# Reading an antibody interface with an XRE family transcriptional regulator

A glutamine sits on a helix of our target, an XRE family transcriptional regulator, surrounded by lysines and arginines. Facing it is an antibody Fv, with heavy chain HC and light chain LC, each numbered sequentially. All structures and binding effects here are computed, and none has been tested experimentally.

Target: MNIIGKNIRQLRQKNGWSQGEVAKRLNISIPAFSKIETGITDINISRLAQIANLFEVSTMDIISKEGENPQSLNFEEINSLKDKLSQREEEIIKLQKKVIDLYEEIREK

Starting binder: VH: EVQLVQSGAEVKKPGSSVKVSCKASGYDITDYNIHWVRQAPGQGLEWIGYIDPLDGDTKYAQKFQGRVTLTSDKSTSTAYMELSSLRSEDTAVYYCARPGGPSGAFGVWGQGTTVTVSS VL: DIQMTQSPSSLSASVGDRVTITCRASEHISKWLSWYQQKPGKVPKLLIYNANKLQEGVPSRFSGSGSGTDFTLTISSLQPEDVATYYCQHYYNFPWTFGQGTRLEIK

Modelled complex:
């Protein structure tokens, strides 16, 4: 529970929210939310999902160690690699076209 | 008004320790981590670490691991940074800072504490 | 650790010029980047958070852009009071690190 509470607390601070702002968005009291962050209060799967949705992360991001977002990092890295791949594919098509053009030139002479 | 007020300037000899205080007001100190940042004369900003005043959890930059100790006292709303085995290159202004909603970036800074290490 | 590299290290520009400062992260940091302004003898002041969001009280001539590894701070029309050193900083994961700074001067 300390790990889950710590991850929630890190996500809250990363978004710049006070405990009061999160409590309001979750429709619970400030003391109730504070107990979630400290691990004094266990949270059920429904509450975990609600919190994950609020922070726009997966429930796995909340229960994993240290509050790092490896899923989110991998997704953005994957998108960057997709862009690079698309650029390389365009370069390959251009080079293939040049090779075809050169072969046509040789055949004509 | 949210404020972080730091203790006064210190002059220290090499090999000694310094302890800088950072008193928070205008909010519940347990709501946010307190971070420490330093700046040597004419140099850039360097993150030292944080303390969570709620449970005393700390994280330190590897450069300071073993020489820095961050503590807090939530009954007085005060965070402390102690740096031991001081060297001349530890001469700097030391800041405490916290996230300043609406972001996790440092929107609230203490006024800075000048620590001078000279033989 | 994620290294933040700013470019240029210093620059001079005239009042009214458009000024661009870049910051590159050694690893993907999503949008978790801030920009600070520091005048001599003063504490750093937050300008931009979450890469492109303007802090309250900061003039609208300041803007930020970028995501992932490449970030830019832009001053659309340089003013005399903008003479300062500018720092980027990531808060993606620990340790949090700052760029080395960019000193901005008026010609």
């Amino acid at each position: 529970m300390n790990i889950i509470g710590k991850n929630i607390r890190q996500l809250r601070q990363k978004n710049g929210w006070s405990q009061g702002e999160v409590a309001k968005r979750l429709n619970i009291s400030i003391p109730a939310f504070s107990k979630i962050e400290t691990g004094i209060t266990d949270i059920n799967i429904s509450r975990l999902a609600q919190i994950a949705n609020l922070f726009e992360v997966s429930t796995m991001d909340i229960i994993s160690k240290e509050g790092e977002n490896p899923q989110s990092l991998n997704f953005e890295e994957i998108n960057s690699l997709k862009d690079k791949l698309s650029q390389r594919e365009e370069e390959i098509i251009k080079l293939q076209k040049k090779v075809i053009d050169l072969y046509e030139e040789i055949r004509e002479k | 008004e949210v404020q972080l007020v730091q203790s006064g300037a210190e002059v220290k000899k090499p090999g000694s320790s310094v302890k800088v205080s950072c008193k928070a007001s205008g909010y519940d100190i347990t709501d946010y981590n307190i971070h420490w940042v330093r700046q040597a004369p004419g140099q850039g900003l360097e993150w030292i670490g944080y303390i969570d005043p709620l449970d005393g959890d700390t994280k330190y930059a590897q450069k300071f691991q073993g020489r820095v100790t961050l503590t807090s006292d939530k009954s007085t709303s005060t965070a402390y940074m102690e740096l031991s085995s001081l060297r001349s290159e530890d001469t700097a202004v030391y800041y405490c800072a916290r996230p300043g909603g609406p972001s996790g970036a440092f929107g609230v800074w203490g006024q800075g504490t000048t620590v001078t290490v000279s033989s | 650790d994620i290294q933040m590299t700013q470019s240029p290290s210093s620059l001079s520009a005239s009042v009214g010029d458009r000024v661009t400062i870049t910051c590159r992260a050694s690893e993907h940091i999503s949008k978790w980047l801030s920009w600070y302004q520091q005048k001599p003898g003063k504490v750093p002041k937050l300008l931009i958070y979450n890469a492109n969001k303007l802090q309250e009280g900061v003039p609208s001539r300041f803007s930020g852009s970028g995501s992932g590894t490449d970030f830019t701070l832009t001053i659309s029309s340089l003013q005399p009071e903008d003479v300062a050193t500018y720092y980027c900083q990531h808060y993606y994961n620990f340790p949090w690190t700052f760029g080395q700074g960019t000193r901005l001067e008026i010609k």

That glutamine is target Q13, contacted by HC Y32 and N33. HC aspartates pair with target K6, R9 and R12, while both chains reach target K14. We compare each design with the template, meaning the best binder so far.

## HC D31->Y and HC G104->A

Would these replacements hurt binding?

Result: Yes, they are predicted to hurt. HC D31 forms a salt bridge with target R12, and HC G104 hydrogen-bonds to target K14, backbone to backbone. Tyrosine removes the charge and alanine may constrain the loop, but the design's placement is too uncertain to tell which matters.

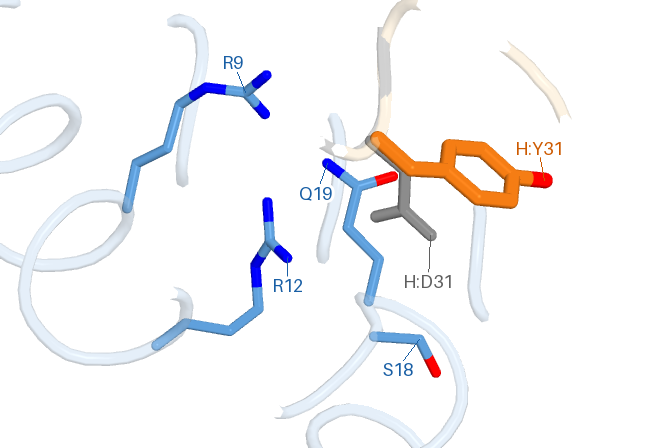
HC D31->Y, overlaid on the template's pose near target R9, R12, S18 and Q19, with the old side chain gray, the new orange and the target blue. Here and below, any dashes link polar atoms that lie close in one sampled model; the text follows the consensus of the predictions, so the two can differ.

## HC Y32->N and HC D57->G

How do these replacements change binding?

Result: They erode predicted binding. HC Y32 rests against target Q13 and hydrogen-bonds to the target S18 backbone, while HC D57 pairs with target K6. No reliable pose emerges; losing the ring, the charge or both could be responsible.

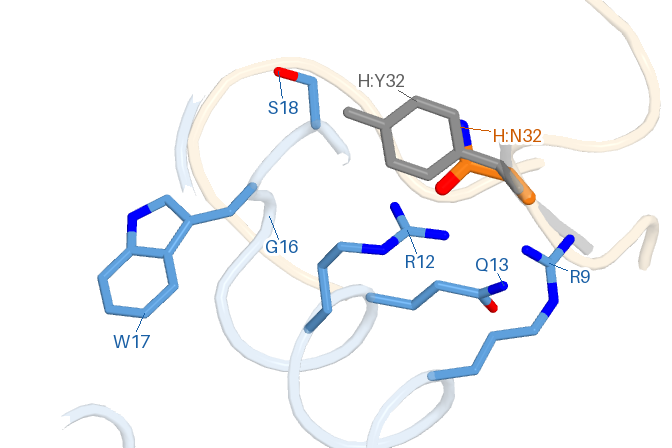
HC Y32->N near target R9, R12, Q13, G16, W17 and S18.

## HC Y50->L and LC F94->L

True or false: this design and the template bind about equally?

Result: True, about equally in the model. Both rings only graze target Q10, and neither leucine keeps a steady contact, so there is probably little to lose. HC Y32 gains packing against target S18, but the template stays.

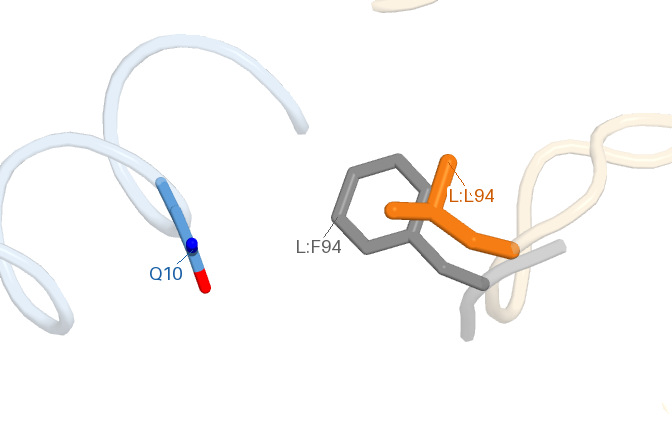
LC F94->L beside target Q10.

## HC N33->M and HC L54->G

How does this design compare with the template in affinity?

Result: It is predicted to fall short, with no dependable pose. Methionine cannot reproduce the amide hydrogen bond from HC N33 to target Q13. Glycine removes the HC L54 side chain that lies against target R9 and T38. Either loss could matter.

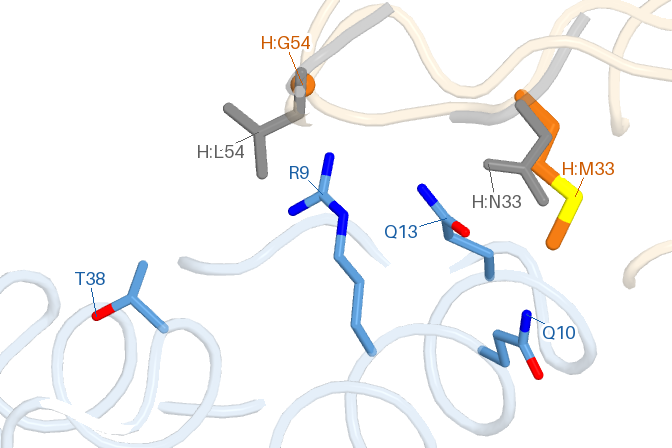
HC N33->M and HC L54->G near target R9, Q10, Q13 and T38.

## HC P102->N and HC G104->R

Do these replacements sacrifice binding strength?

Result: Yes, a great deal of predicted strength is lost. HC P102 brushes target N15 and G16, and HC G104 bonds to the target K14 backbone. The new arrangement is unresolved, but arginine may crowd this close approach and bring positive charge beside a lysine.

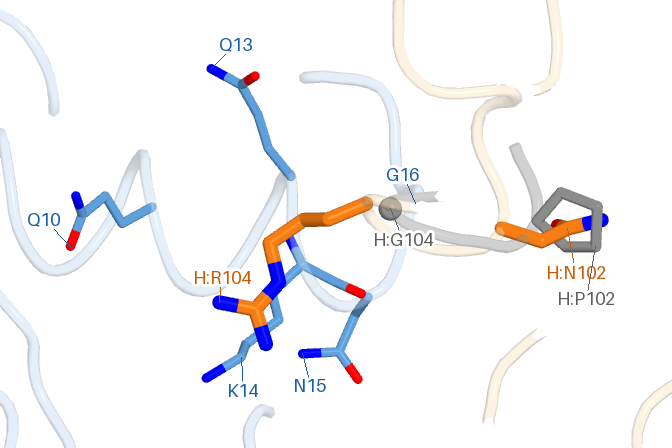
HC P102->N and HC G104->R, overlaid on the template's pose near target Q10, Q13, K14, N15 and G16.

## HC T30->S and HC L54->F

Is it correct that this design outperforms the template?

Result: Incorrect; it is expected to underperform. HC T30 bonds to target R9 through its backbone, which serine could also do. Suspicion therefore falls on phenylalanine fitting poorly against target R9 and T38, though without a trustworthy pose this remains a guess.

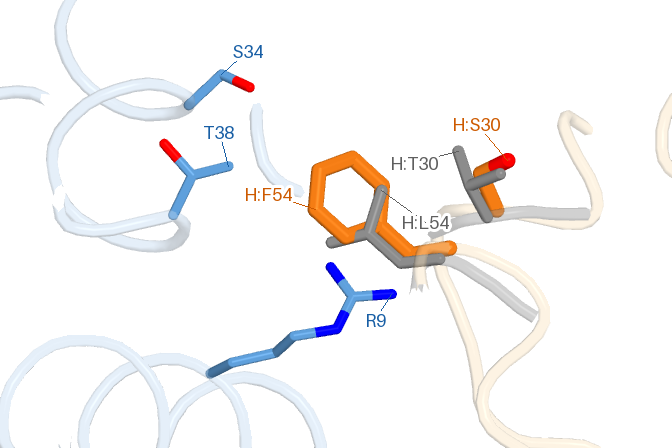
HC T30->S and HC L54->F near target R9, S34 and T38.

## HC N33->T and LC W32->V

Would this pair weaken the hold on the target?

Result: Yes, the model expects a weaker hold and finds no convincing placement. Threonine is polar but may not reach target Q13 as asparagine does. Valine offers much less surface than LC W32 for packing against target K14.

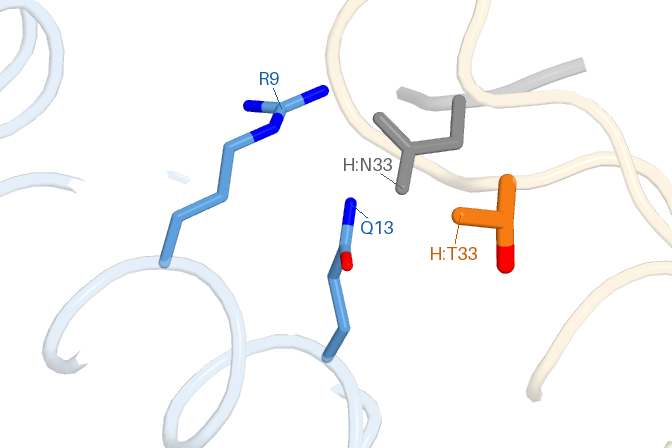
HC N33->T near target R9 and Q13.

## HC L54->V and HC S103->F

What do these replacements do to binding?

Result: They leave predicted binding about as it is, so the template stays. Valine gives up the packing against target R9 and T38. HC S103 skims target Q13 through G16, whereas phenylalanine skims only N15. The pose shifts, and these contacts do not explain the tie.

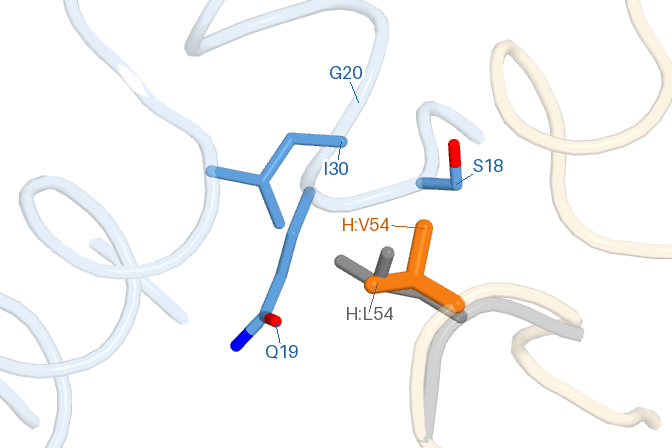
HC L54->V near target S18, Q19, G20 and I30, with the old binder laid onto the new pose.

## HC N33->L and HC L54->W

Is it true that this design binds about as well as the template?

Result: False; it is modeled to bind worse, and its position is uncertain. Leucine resembles asparagine in size but cannot hydrogen-bond to target Q13 through its side chain. Tryptophan may also be too bulky beside target R9 and T38.

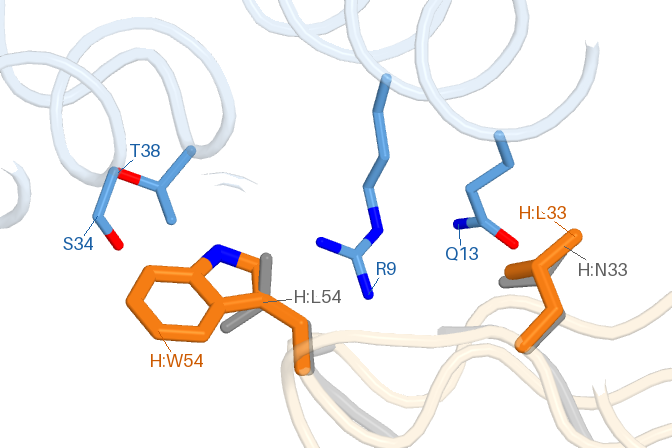
HC N33->L and HC L54->W, overlaid on the template's pose near target R9, Q13, S34 and T38.

## HC Y32->F and HC L54->Q

Where does this design stand against the template in affinity?

Result: It outperforms the template in the prediction and takes its place. Phenylalanine gives up tyrosine's hydrogen bond but packs against target G16, W17 and S18 as well as Q13. Glutamine keeps leucine's packing on target R9 and T38 and adds hydrogen bonds to R9 and Q19. Together these apparently outweigh losing the salt bridge from HC D31 to target R12.

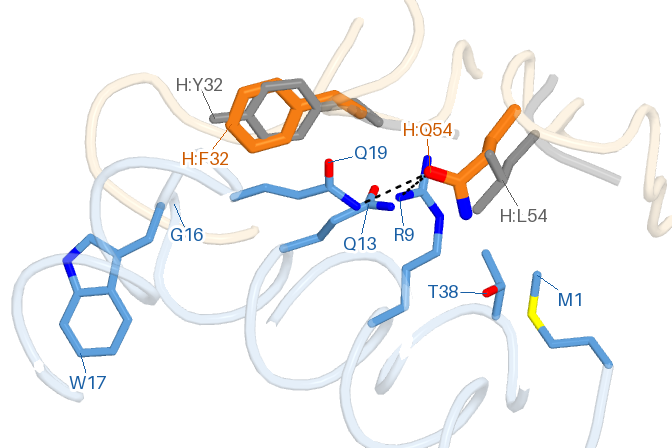
HC Y32->F and HC L54->Q near target M1, R9, Q13, G16, W17, Q19 and T38.

## HC N33->K and LC Y92->F

Does this pair cost binding strength?

Result: Yes, the predicted cost is large, and no credible pose remains. Lysine replaces the amide that bonds to target Q13, putting positive charge into a basic patch. That seems the likelier cause, since phenylalanine could in principle keep both the backbone bond from LC Y92 to target K14 and its packing on target N69.

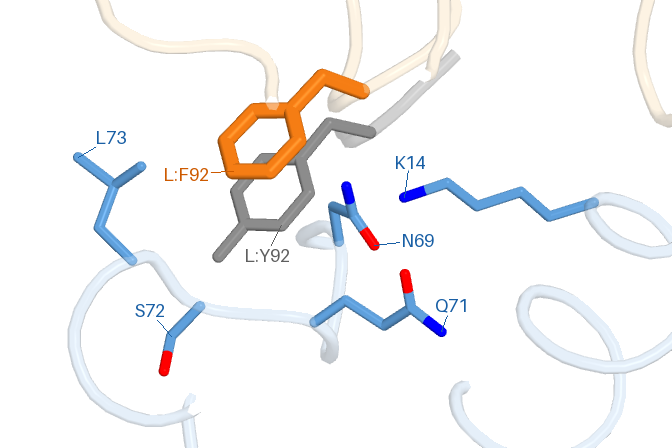
LC Y92->F near target K14, N69, Q71, S72 and L73.

## HC K59->R and LC H28->L

Would we be correct to say this design beats the template?

Result: No; predicted performance is on par, and the template stays. Unlike the lysine, which has no steady partner, HC R59 packs and forms a salt bridge with target E68, which LC F94 now also contacts. LC position 28 trades a faint touch on target E76 for one on L73. New contacts evidently need not bring a gain.

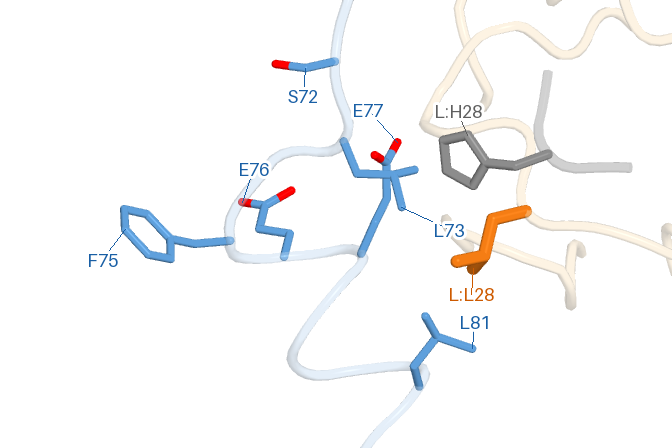
LC H28->L near target S72, L73, F75, E76, E77 and L81.

## HC G100->A and HC S103->Q

Would these replacements harm binding?

Result: Yes, harm is predicted. HC position 100 still grazes target G16, while glutamine loses serine's light touch on target Q13 and K14. The pose shifts, bringing HC P99 against target Q13 and the LC Y91 backbone into a bond with target K14. The contacts offer no clear explanation for the decline.

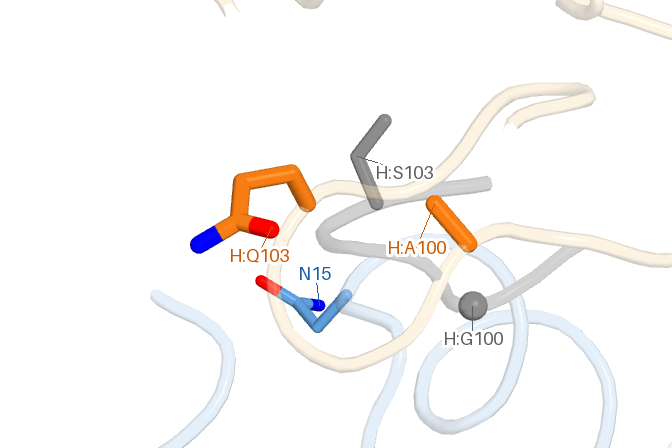
HC G100->A and HC S103->Q near target N15, with the old binder laid onto the new pose.

## HC P99->R and HC P102->G

What happens to binding with this pair?

Result: Predicted binding gets a boost, making this design the template. Where proline hardly reaches target Q13, HC R99 packs against Q13 and K14 and forms a salt bridge with target E68. HC G102 still brushes target N15 and G16, and removing the prolines may let the loop settle. HC D31 gains packing on target Q19, though HC D52 loses packing on target R9 and LC Y92 loses its bond to target K14.

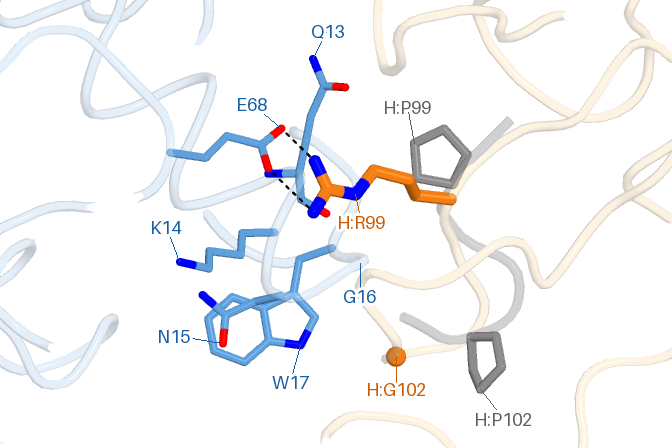
HC P99->R and HC P102->G near target Q13, K14, N15, G16, W17 and E68.

## LC Y92->L and LC W96->L

True or false: this design is about level with the template in binding?

Result: False; it is predicted to bind better and becomes the template. LC L92 trades tyrosine's packing on target N69 for a restored backbone bond to target K14, and LC L96 loses tryptophan's slight contact with target E68. The smaller side chains may let the Fv reseat: HC D31 regains its salt bridge with target R12, HC Y50 bonds to target Q10, and HC D52 packs on target R9 again. Meanwhile, HC R99 lets go of target K14 and E68.

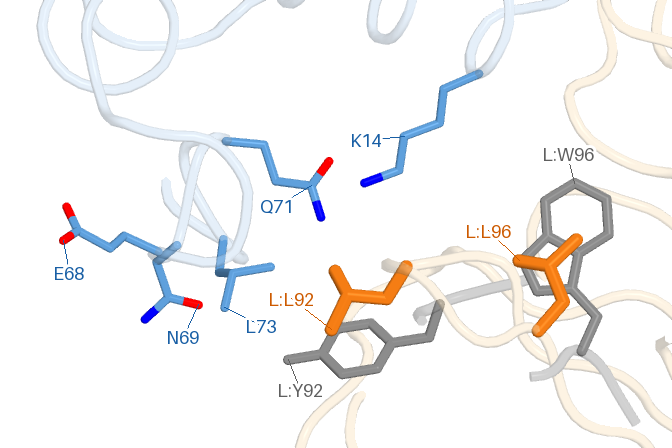
LC Y92->L and LC W96->L near target K14, E68, N69, Q71 and L73.

## What this target wants from a binder

The best design carries HC Y32->F, L54->Q, P99->R and P102->G, plus LC Y92->L and W96->L. It is predicted to bind far better than the starting Fv, with moderate confidence in the interface.

Final binder: VH: EVQLVQSGAEVKKPGSSVKVSCKASGYDITDFNIHWVRQAPGQGLEWIGYIDPQDGDTKYAQKFQGRVTLTSDKSTSTAYMELSSLRSEDTAVYYCARRGGGSGAFGVWGQGTTVTVSS VL: DIQMTQSPSSLSASVGDRVTITCRASEHISKWLSWYQQKPGKVPKLLIYNANKLQEGVPSRFSGSGSGTDFTLTISSLQPEDVATYYCQHYLNFPLTFGQGTRLEIK

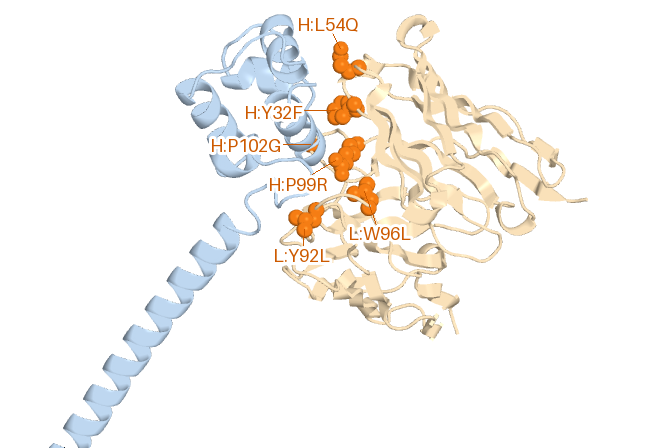
The final complex, with the target pale blue, the binder pale orange and the changed side chains as orange spheres.

The predictions favor aspartates at HC 31, 52, 55 and 57 against target K6, R9 and R12, and asparagine at HC 33 for target Q13. They favor phenylalanine at HC 32 across target Q13 and G16 through S18, and a medium-sized side chain such as glutamine at HC 54 against target R9 and T38.

Small residues at HC 101 through 104 suit backbone bonding with target K14 through G16. Target K14 also takes packing from LC W32 and a backbone bond from LC L92, with leucine likewise accommodated at LC 96.

The models discourage replacing HC N33 or G104, especially with positive residues, and placing glycine or a large ring at HC 54. Because every replacement comes paired with another, these preferences remain inferences.